The nanobody covered a mostly helical face of its target, a Bacillaceae protein containing a primosomal protein N C-terminal domain. This surface combined aromatic and small nonpolar side chains with a scattering of charged and polar ones.

Target sequence: MTLITVAHQEAPAAAKTAEKIAAYMRKQLSNEAVVLGPVASPIARLHDRYRYQCMIKYKREPNVTAALKAVIDRYQADAAHGGAAITVDTNPYMMM

Starting nanobody: EVQLVESGGGLVQAGGSLRLSCVASGITLSGDLLAWYRQPPGNERDWVATIARSTTAYADSVKGRFTVSRDNAKNTLYLQMNSLEPEDTATYYCWDFDNDIWGQGTLVTVSS

Co-folded model of the target and the binder:
């Protein structure tokens, strides 16, 4: 199970980025995997950043790690320049 | 106005090689996440390869045989396909993450 969090100073930008990532993950994974969200994360609204979250539930998806690395790479420089920040947690015990 | 155009498909014997090209217009590919998909006849579109700024990834069925790359100066995405097998027969599409657009596809036929 994997939690993806998208953070941005502007809520519409966080939401749009999260939706693009969810749509991409649905294209990358089999129909046996479930992509939930994106949904806003009110608990994680700290320091003027809005967060949207997607949850991916799967048992065997050999492509999930590669798909996530490509997304992280796409956004890796954007956070330093006012763009969206992407966080991936494969053990989301802090997820509410 | 925004377009992706694939080329380079054709008929090739098993064991052969092809290089596919995807040329973008109306957008800049630099920094984007791009992918190749393929649709075998009568089947669903399957993921083949992905490239981002520094990351490349491949479906297990093509690892070691296919290489994705880009030439930012030419605004072009490539797929080098080596050691082709009849199971690689499909229409190959490029896809752009940021704009969620597809090219028209290029047909690759691998004969045994």
């Amino acid at each position: 199970m994997t939690l993806i969090t998208v953070a941005h100073q502007e809520a519409p930008a966080a939401a749009k980025t999260a939706e693009k990532i969810a749509a991409y993950m649905r294209k990358q994974l089999s129909n046996e995997a479930v992509v939930l969200g994106p949904v806003a994360s009110p608990i994680a609204r700290l320091h003027d950043r809005y967060r949207y979250q997607c949850m991916i539930k799967y048992k065997r998806e050999p492509n999930v790690t590669a798909a996530l690395k490509a997304v992280i790479d796409r956004y890796q420089a954007d956070a330093a320049h006012g763009g969206a920040a992407i966080t991936v947690d494969t053990n989301p015990y802090m997820m509410m | 106005e925004v377009q992706l155009v694939e080329s380079g498909g054709g008929l090739v014997q098993a064991g052969g090689s092809l290089r596919l090209s995807c040329v973008a217009s109306g957008i800049t590919l630099s920094g984007d996440l791009l992918a190749w998909y393929r649709q075998p006849p009568g089947n669903e579109r399957d993921w083949v390869a992905t490239i981002a700024r520094s990351t490349t990834a491949y479906a297990d069925s093509v690892k070691g045989r296919f290489t994705v790359s880009r030439d930012n100066a030419k605004n072009t995405l490539y797929l080098q396909m080596n050691s082709l097998e009849p199971e690689d027969t499909a229409t190959y599409y490029c896809w752009d993450f940021d704009n969620d657009i597809w090219g028209q596809g290029t047909l690759v036929t691998v004969s045994s």

Residues are numbered sequentially along each chain, with no antibody scheme. Every structure and binding effect described here came from computation, and none was measured.

At the start, binder L33 lay against target Y24, A70, V71 and R74, and CDR2 hydrogen-bonded to target D73. CDR3 reached target K20, I21, Y24, K27, R74 and Y75, while framework residues met target K27, Q28 and N63. Each design was made from, and compared with, the best one so far, called the reference.

## Design 1: F97S

F97S, in CDR3, scored level with the reference. The phenylalanine had rested against target K20, I21, Y24 and Y75, whereas the small, polar serine reached only Y24. Salt bridges from binder D32 to target R74 and from binder D100 to target K27 also disappeared, while binder D98 settled against R74. The contacts did not explain why these losses cost so little, and the starting design remained the reference.

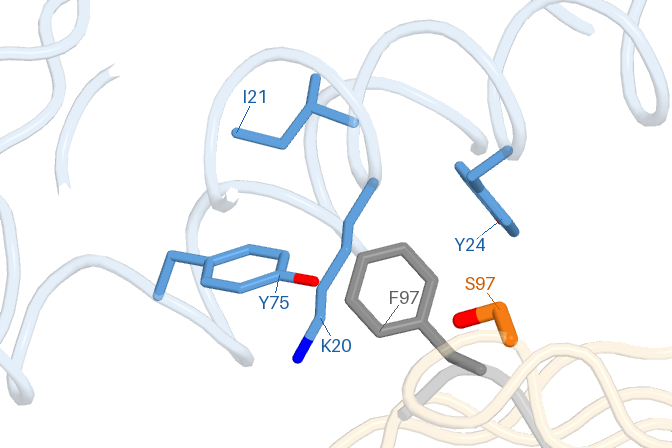
F97S beside target K20, I21, Y24 and Y75, with the old side chain in gray, the new one in orange and target residues in blue. Dashes in these pictures mark polar contacts in a single prediction; the discussion ignores those that don't recur across predictions.

## Design 2: D100W

D100W, also in CDR3, was strongly disfavored by the calculation. The aspartate had formed a salt bridge with target K27, and with tryptophan no reliable binding mode emerged. Design 1 had lost that bridge without penalty, so the bulk of the indole or an altered loop shape may have mattered more than the missing pair. D100 was retained.

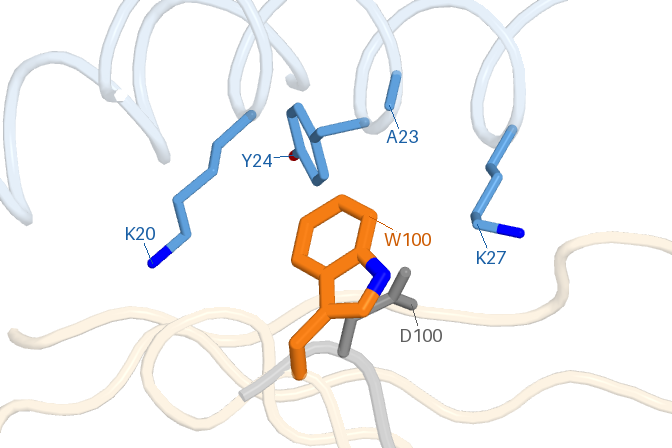
D100W near target K20, A23, Y24 and K27.

## Design 3: G31I, F97W, D100N

Combining G31I in CDR1 with F97W and D100N in CDR3 gave a design that scored far below the reference. The backbone of G31 had hydrogen-bonded to target R74, F97 had covered the patch around target Y24 and Y75, and D100 had paired with target K27. The mutations added bulk at two sites and removed a charge at the third. The complex could not be modelled with confidence, no single mutation could be blamed, and none was kept.

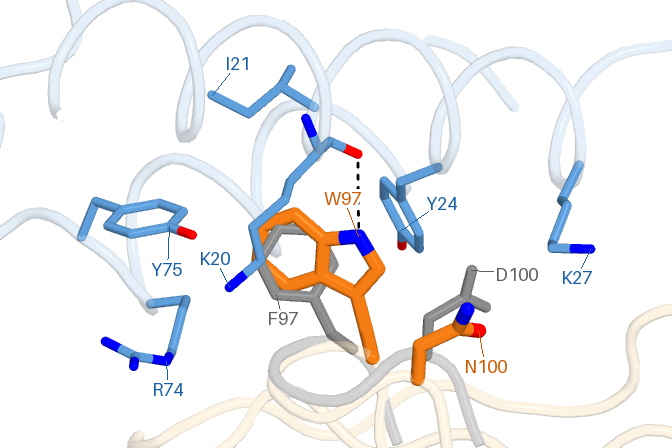
F97W and D100N among target K20, I21, Y24, K27, R74 and Y75.

## Design 4: G31D

The predicted effect of G31D, in CDR1, was negative. An aspartate might have paired with target R74, but it only grazed that residue, and the glycine's backbone hydrogen bond was gone. The salt bridges of binder D32 and D100 were lost too, although binder D60 gained contact with target P62 and binder D98 with R74. Glycine permits backbone angles that other residues resist, which may have suited this loop, and it stayed.

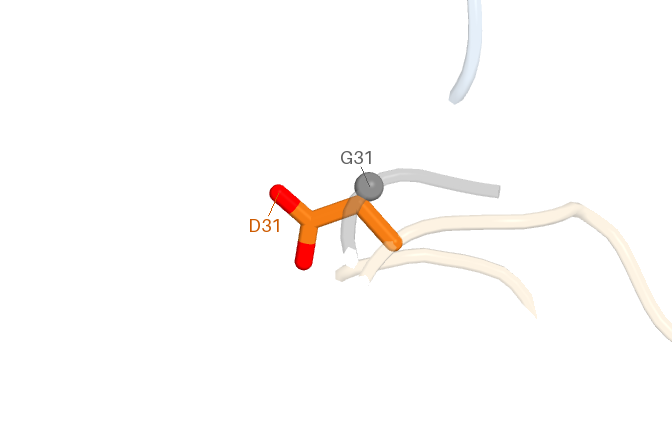
G31D, with no target residue near enough to be drawn.

## Design 5: A35N

A35N, in CDR1, outperformed the reference in silico. The alanine had made no lasting contact, but the asparagine lay against target Y24 and hydrogen-bonded to it. A somewhat longer, polar side chain plausibly suited a tyrosine, which offers both a ring and a hydroxyl group. Binder D98 also gained contact with target R74, while binder D32 lost its salt bridge there and binder A52 and T55 drew away from target A70 and K69, respectively. This design became the reference.

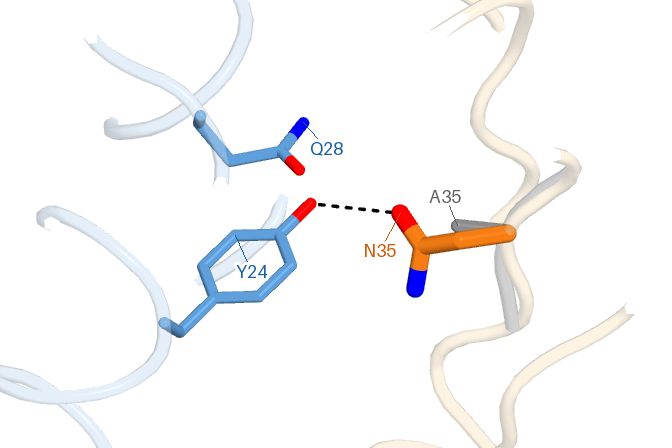
A35N next to target Y24 and Q28.

## Design 6: S54R

The calculation was indifferent to S54R, in CDR2. Serine had hydrogen-bonded to target D73 through both backbone and side chain. Arginine preserved the backbone bond but formed no salt bridge, despite its complementary charge. The main chain therefore seemed to matter more here than the side chain, and the reference stood.

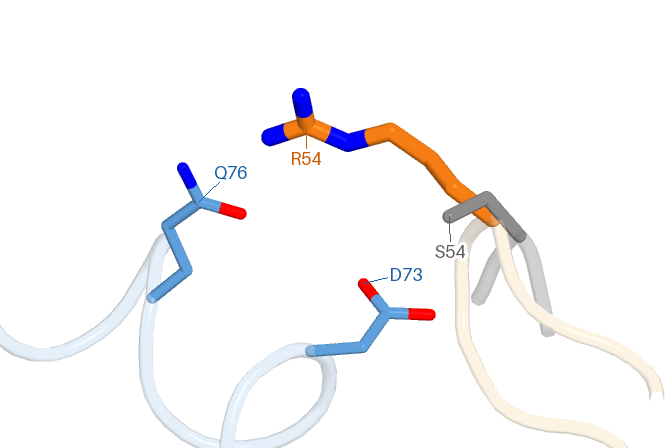
S54R by target D73 and Q76.

## Design 7: R53K

R53K, at the neighboring CDR2 position, left predicted binding about the same. Lysine kept the arginine's backbone hydrogen bond to target D73, and its positive charge sat close to that of target R74. Exchanging one long cation for another apparently offered nothing new, so it was not adopted.

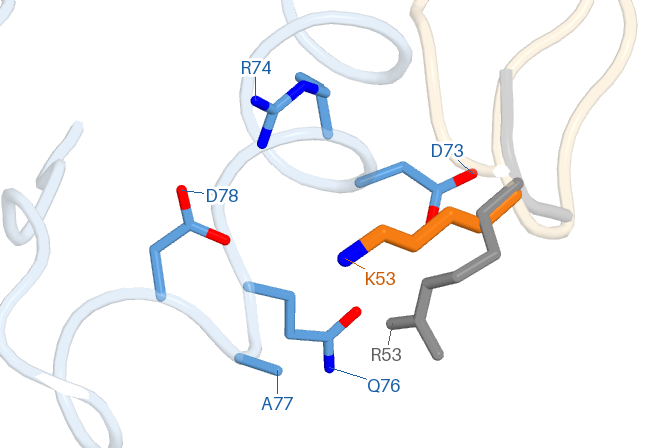
R53K near target D73, R74, Q76, A77 and D78.

## Design 8: N35L, R53G, T55D

With N35L in CDR1 and R53G and T55D in CDR2, the nanobody was much less likely to bind, by the model. N35 had hydrogen-bonded to target Y24, and R53 and T55 to target D73. The variant had no dependable pose. Leucine could not supply the amide's hydrogen bond, glycine may have loosened the loop, and aspartate could have repelled D73, but these possibilities could not be separated. All three mutations were dropped.

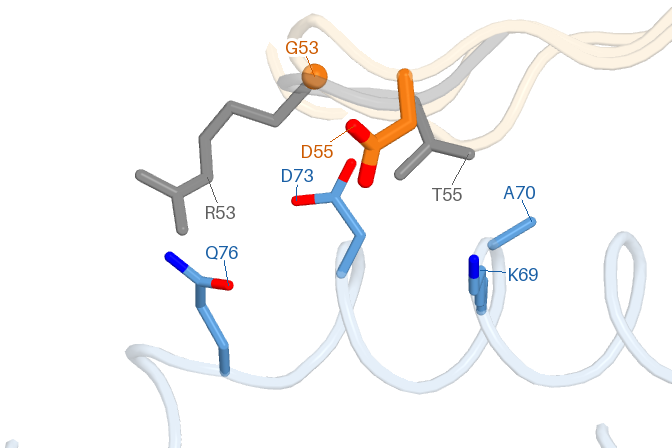
T55D and R53G laid onto the earlier design's pose, with target K69, A70, D73 and Q76.

## Design 9: A57D

A57D, in CDR2, had a neutral predicted effect. The aspartate maintained the alanine's contact with target A66 and added a salt bridge to target K69. Binder N35, W47 and R53 also gained contacts with target Q28, A66 and R74, respectively. Exposed ion pairs often barely repay the cost of shedding water, which may be why a richer interface brought no benefit. The reference kept A57.

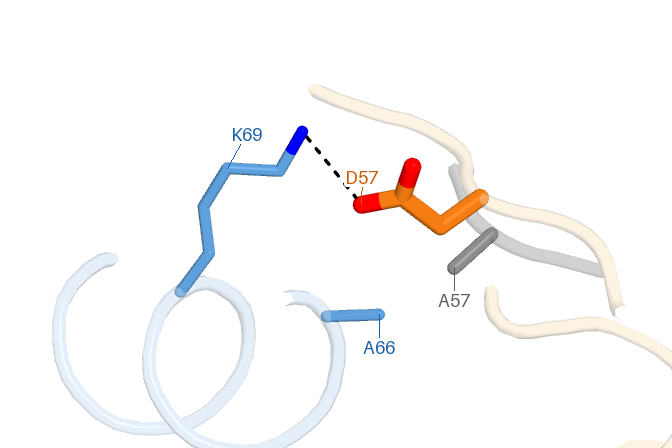
A57D alongside target A66 and K69.

## Design 10: L33G

L33G, in CDR1, underperformed badly in silico. The leucine had nestled against target Y24, A70 and R74, and without it the model could not place the nanobody convincingly. Removing the side chain presumably emptied a nonpolar space at the center of the interface. L33 stayed.

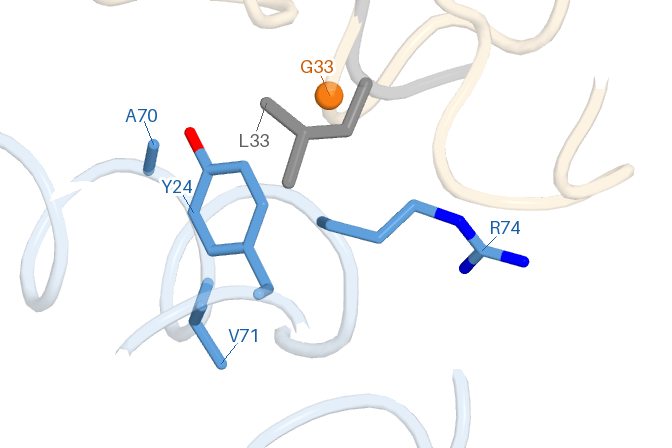
L33G overlaid on the earlier design's pose, with target Y24, A70, V71 and R74.

## Design 11: T55S

T55S, in CDR2, was neither favored nor disfavored by the calculation. Serine reproduced the threonine's backbone and side-chain hydrogen bonds to target D73, giving up only the packing against it. Both residues carry a hydroxyl suited to a carboxylate, so the extra methyl group appeared dispensable. The reference was unchanged.

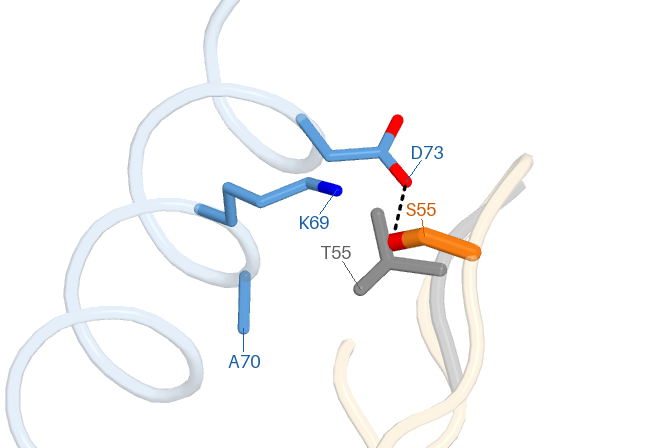
T55S beside target K69, A70 and D73.

## Design 12: L33I, S54G, F97W

The predicted effect of L33I, S54G and F97W, one in each CDR, was sharply negative. L33 had contacted target Y24, A70 and R74, S54 had bonded to target D73, and F97 had leaned on target K20, Y24 and Y75. No trustworthy complex was obtained, and the set was discarded. F97W had also appeared in design 3, but never alone, so the larger ring was no more certain a cause than the shifted branch at 33 or the added flexibility at 54.

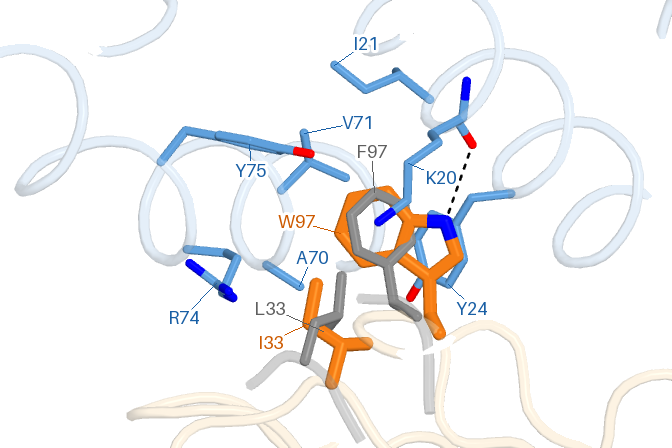
F97W and L33I with target K20, I21, Y24, A70, V71, R74 and Y75.

## Design 13: F97L

F97L, in CDR3, scored on a par with the reference. Leucine still touched target K20 and Y75 but no longer Y24. Binder N35 switched its hydrogen bond from Y24 to target Q28, binder G31 and D100 regained their bonds to target R74 and K27, and binder D98 lost its packing on R74. As with serine, an aromatic ring seemed unnecessary here, though the mutation was not carried forward.

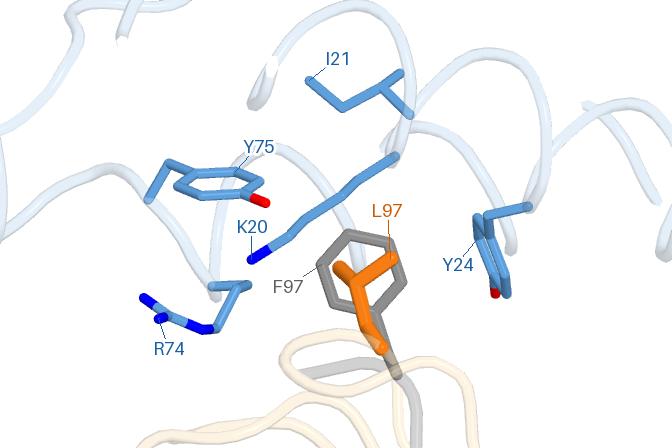
F97L near target K20, I21, Y24, R74 and Y75.

## Design 14: F97I

F97I, at the same position, scored below the reference. Isoleucine retained the phenylalanine's contacts with target K20, Y24 and Y75, and binder D32 and R53 gained salt bridges to target R74 and D78. Binder N35 and D98 shifted as they had with leucine, so the contacts gave no clear reason for the decline. Isoleucine branches next to the backbone, unlike phenylalanine, leucine or serine, and might have strained the loop. F97 remained.

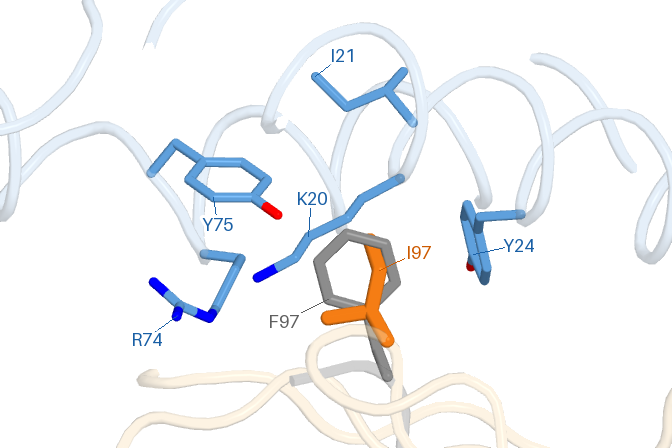
F97I amid target K20, I21, Y24, R74 and Y75.

## Design 15: S54D

With S54D in CDR2, the nanobody was about as likely to bind, by the model. The backbone hydrogen bond to target D73 survived, but the serine's side-chain bond gave way to a like charge near D73, and binder R53 lost its own backbone bond. Tolerance of either charge at 54 suggested a side chain able to turn toward solvent. Serine was retained.

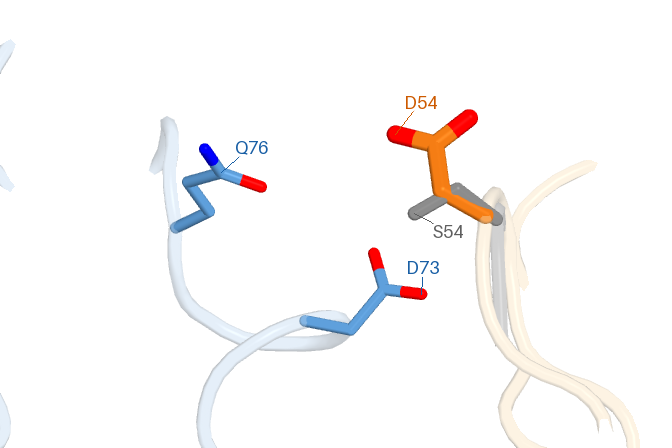
S54D close to target D73 and Q76.

## Design 16: L33N

The calculation heavily disfavored L33N, in CDR1. Asparagine resembles leucine in outline, yet the fit against target Y24, A70 and R74 gave way to an uncertain pose. A polar amide was probably a poor match for a space lined by a ring, a methyl group and an arginine's hydrocarbon stem. It was set aside.

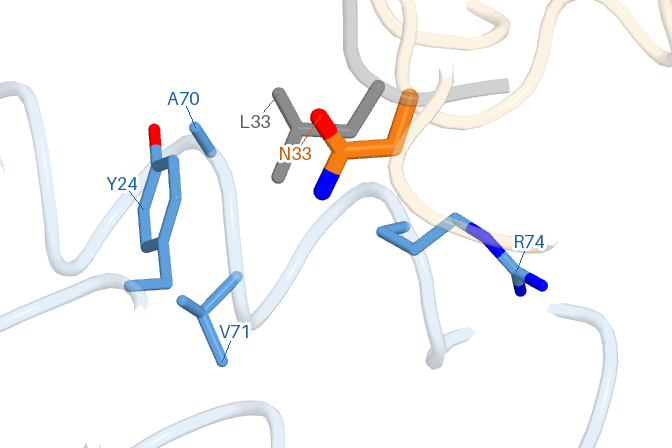
L33N facing target Y24, A70, V71 and R74.

## Design 17: L33V

L33V scored far below the reference. Valine kept this CDR1 position nonpolar, but no credible binding mode replaced the leucine's contacts with target Y24, A70 and R74. Together with glycine and asparagine, it suggested that the site needed leucine's reach and shape as well as its hydrophobicity. Leucine was kept.

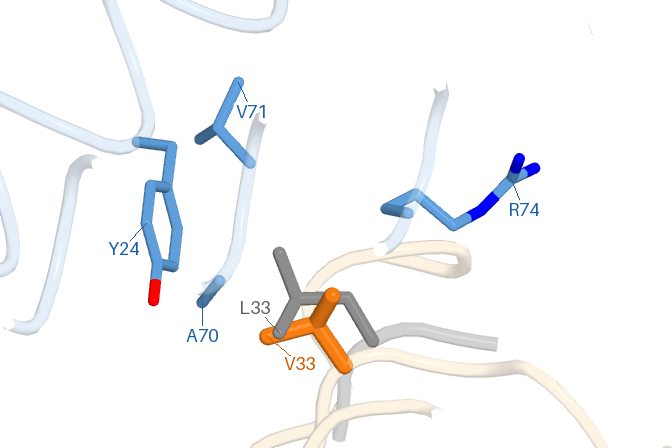
L33V with target Y24, A70, V71 and R74.

## Design 18: R53P

R53P, in CDR2, was favored by the calculation. Proline, which lacks an amide hydrogen, gave up the arginine's backbone hydrogen bond to target D73 and instead lay against D73 and R74. Binder A52 regained contact with target A70, while binder T55 stopped packing on D73. The ring may have steadied the loop, and, unlike lysine, it removed a positive charge from the vicinity of R74. This design became the reference.

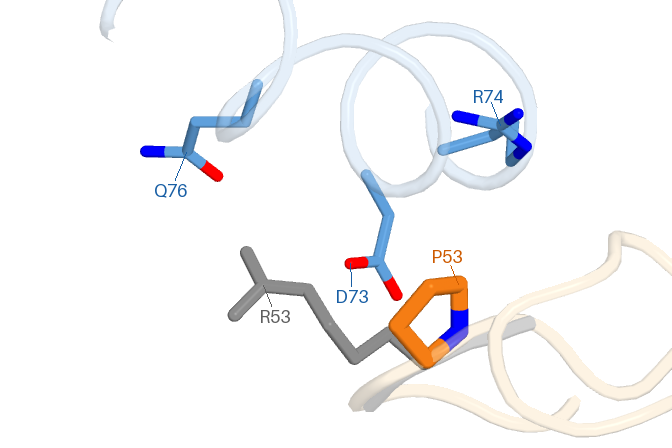
R53P by target D73, R74 and Q76.

## Design 19: T50L, T55S, W95Y

T50L and T55S in CDR2, together with W95Y in CDR3, outperformed the reference in silico. T50 had only brushed target Y24, Q28 and A70, whereas the larger, nonpolar leucine sat against A70. S55 preserved the hydrogen bonding to target D73. Y95 kept the tryptophan's contact with target K27 but not with Y24, and binder F97 gained a backbone hydrogen bond to target K20. T55S alone had been neutral in an earlier reference, hinting that the gain lay with the other mutations, but neither was tested alone. All three were kept.

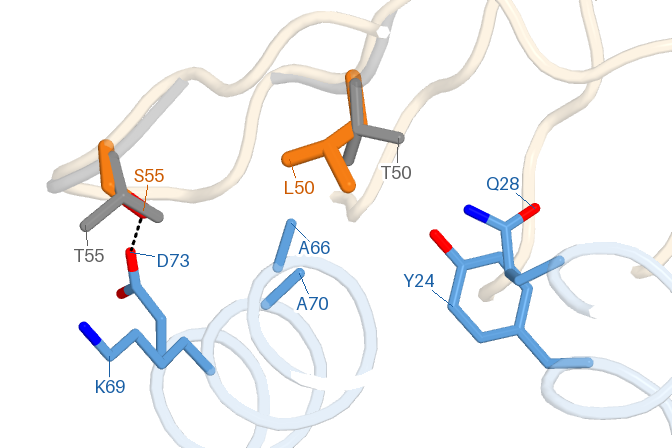
T50L and T55S with target Y24, Q28, A66, K69, A70 and D73.

## What the predictions favored

Design 19 was the best overall. It carried A35N, T50L, R53P, T55S and W95Y, scored far above the starting nanobody and had a confidently predicted interface.

Final nanobody: EVQLVESGGGLVQAGGSLRLSCVASGITLSGDLLNWYRQPPGNERDWVALIAPSSTAYADSVKGRFTVSRDNAKNTLYLQMNSLEPEDTATYYCYDFDNDIWGQGTLVTVSS

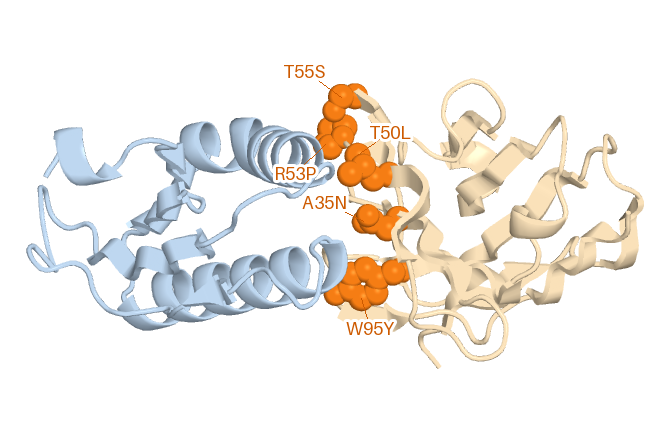
The whole final complex, with the target in pale blue, the binder in pale orange and side chains that differ from the start as orange spheres.

The predictions favored a nonpolar core with polar partners around it. Binder L33, against target Y24, A70 and R74, tolerated none of the replacements tried. Asparagine at binder position 35 supplied a hydrogen bond to Y24, and leucine at 50 added packing on A70 as part of a favorable combination. Around target D73, the model preferred proline at binder position 53 and accepted either serine or threonine at 55, while the backbone bond from 54 persisted with serine, arginine or aspartate.

Aromatic side chains at binder positions 37, 47, 95 and 102 covered target K27, Q28 and N63, and binder D98 paired with target R74, although none of these was probed alone. Binder position 97, beside target K20, Y24 and Y75, accepted phenylalanine, leucine or serine.

The calculations argued against a smaller or polar residue at binder position 33, aspartate in place of G31, isoleucine at 97 and tryptophan at 100. Extra salt bridges at the rim brought no predicted gain on their own, and the favored designs instead added close contact with target Y24, A70, D73 and R74.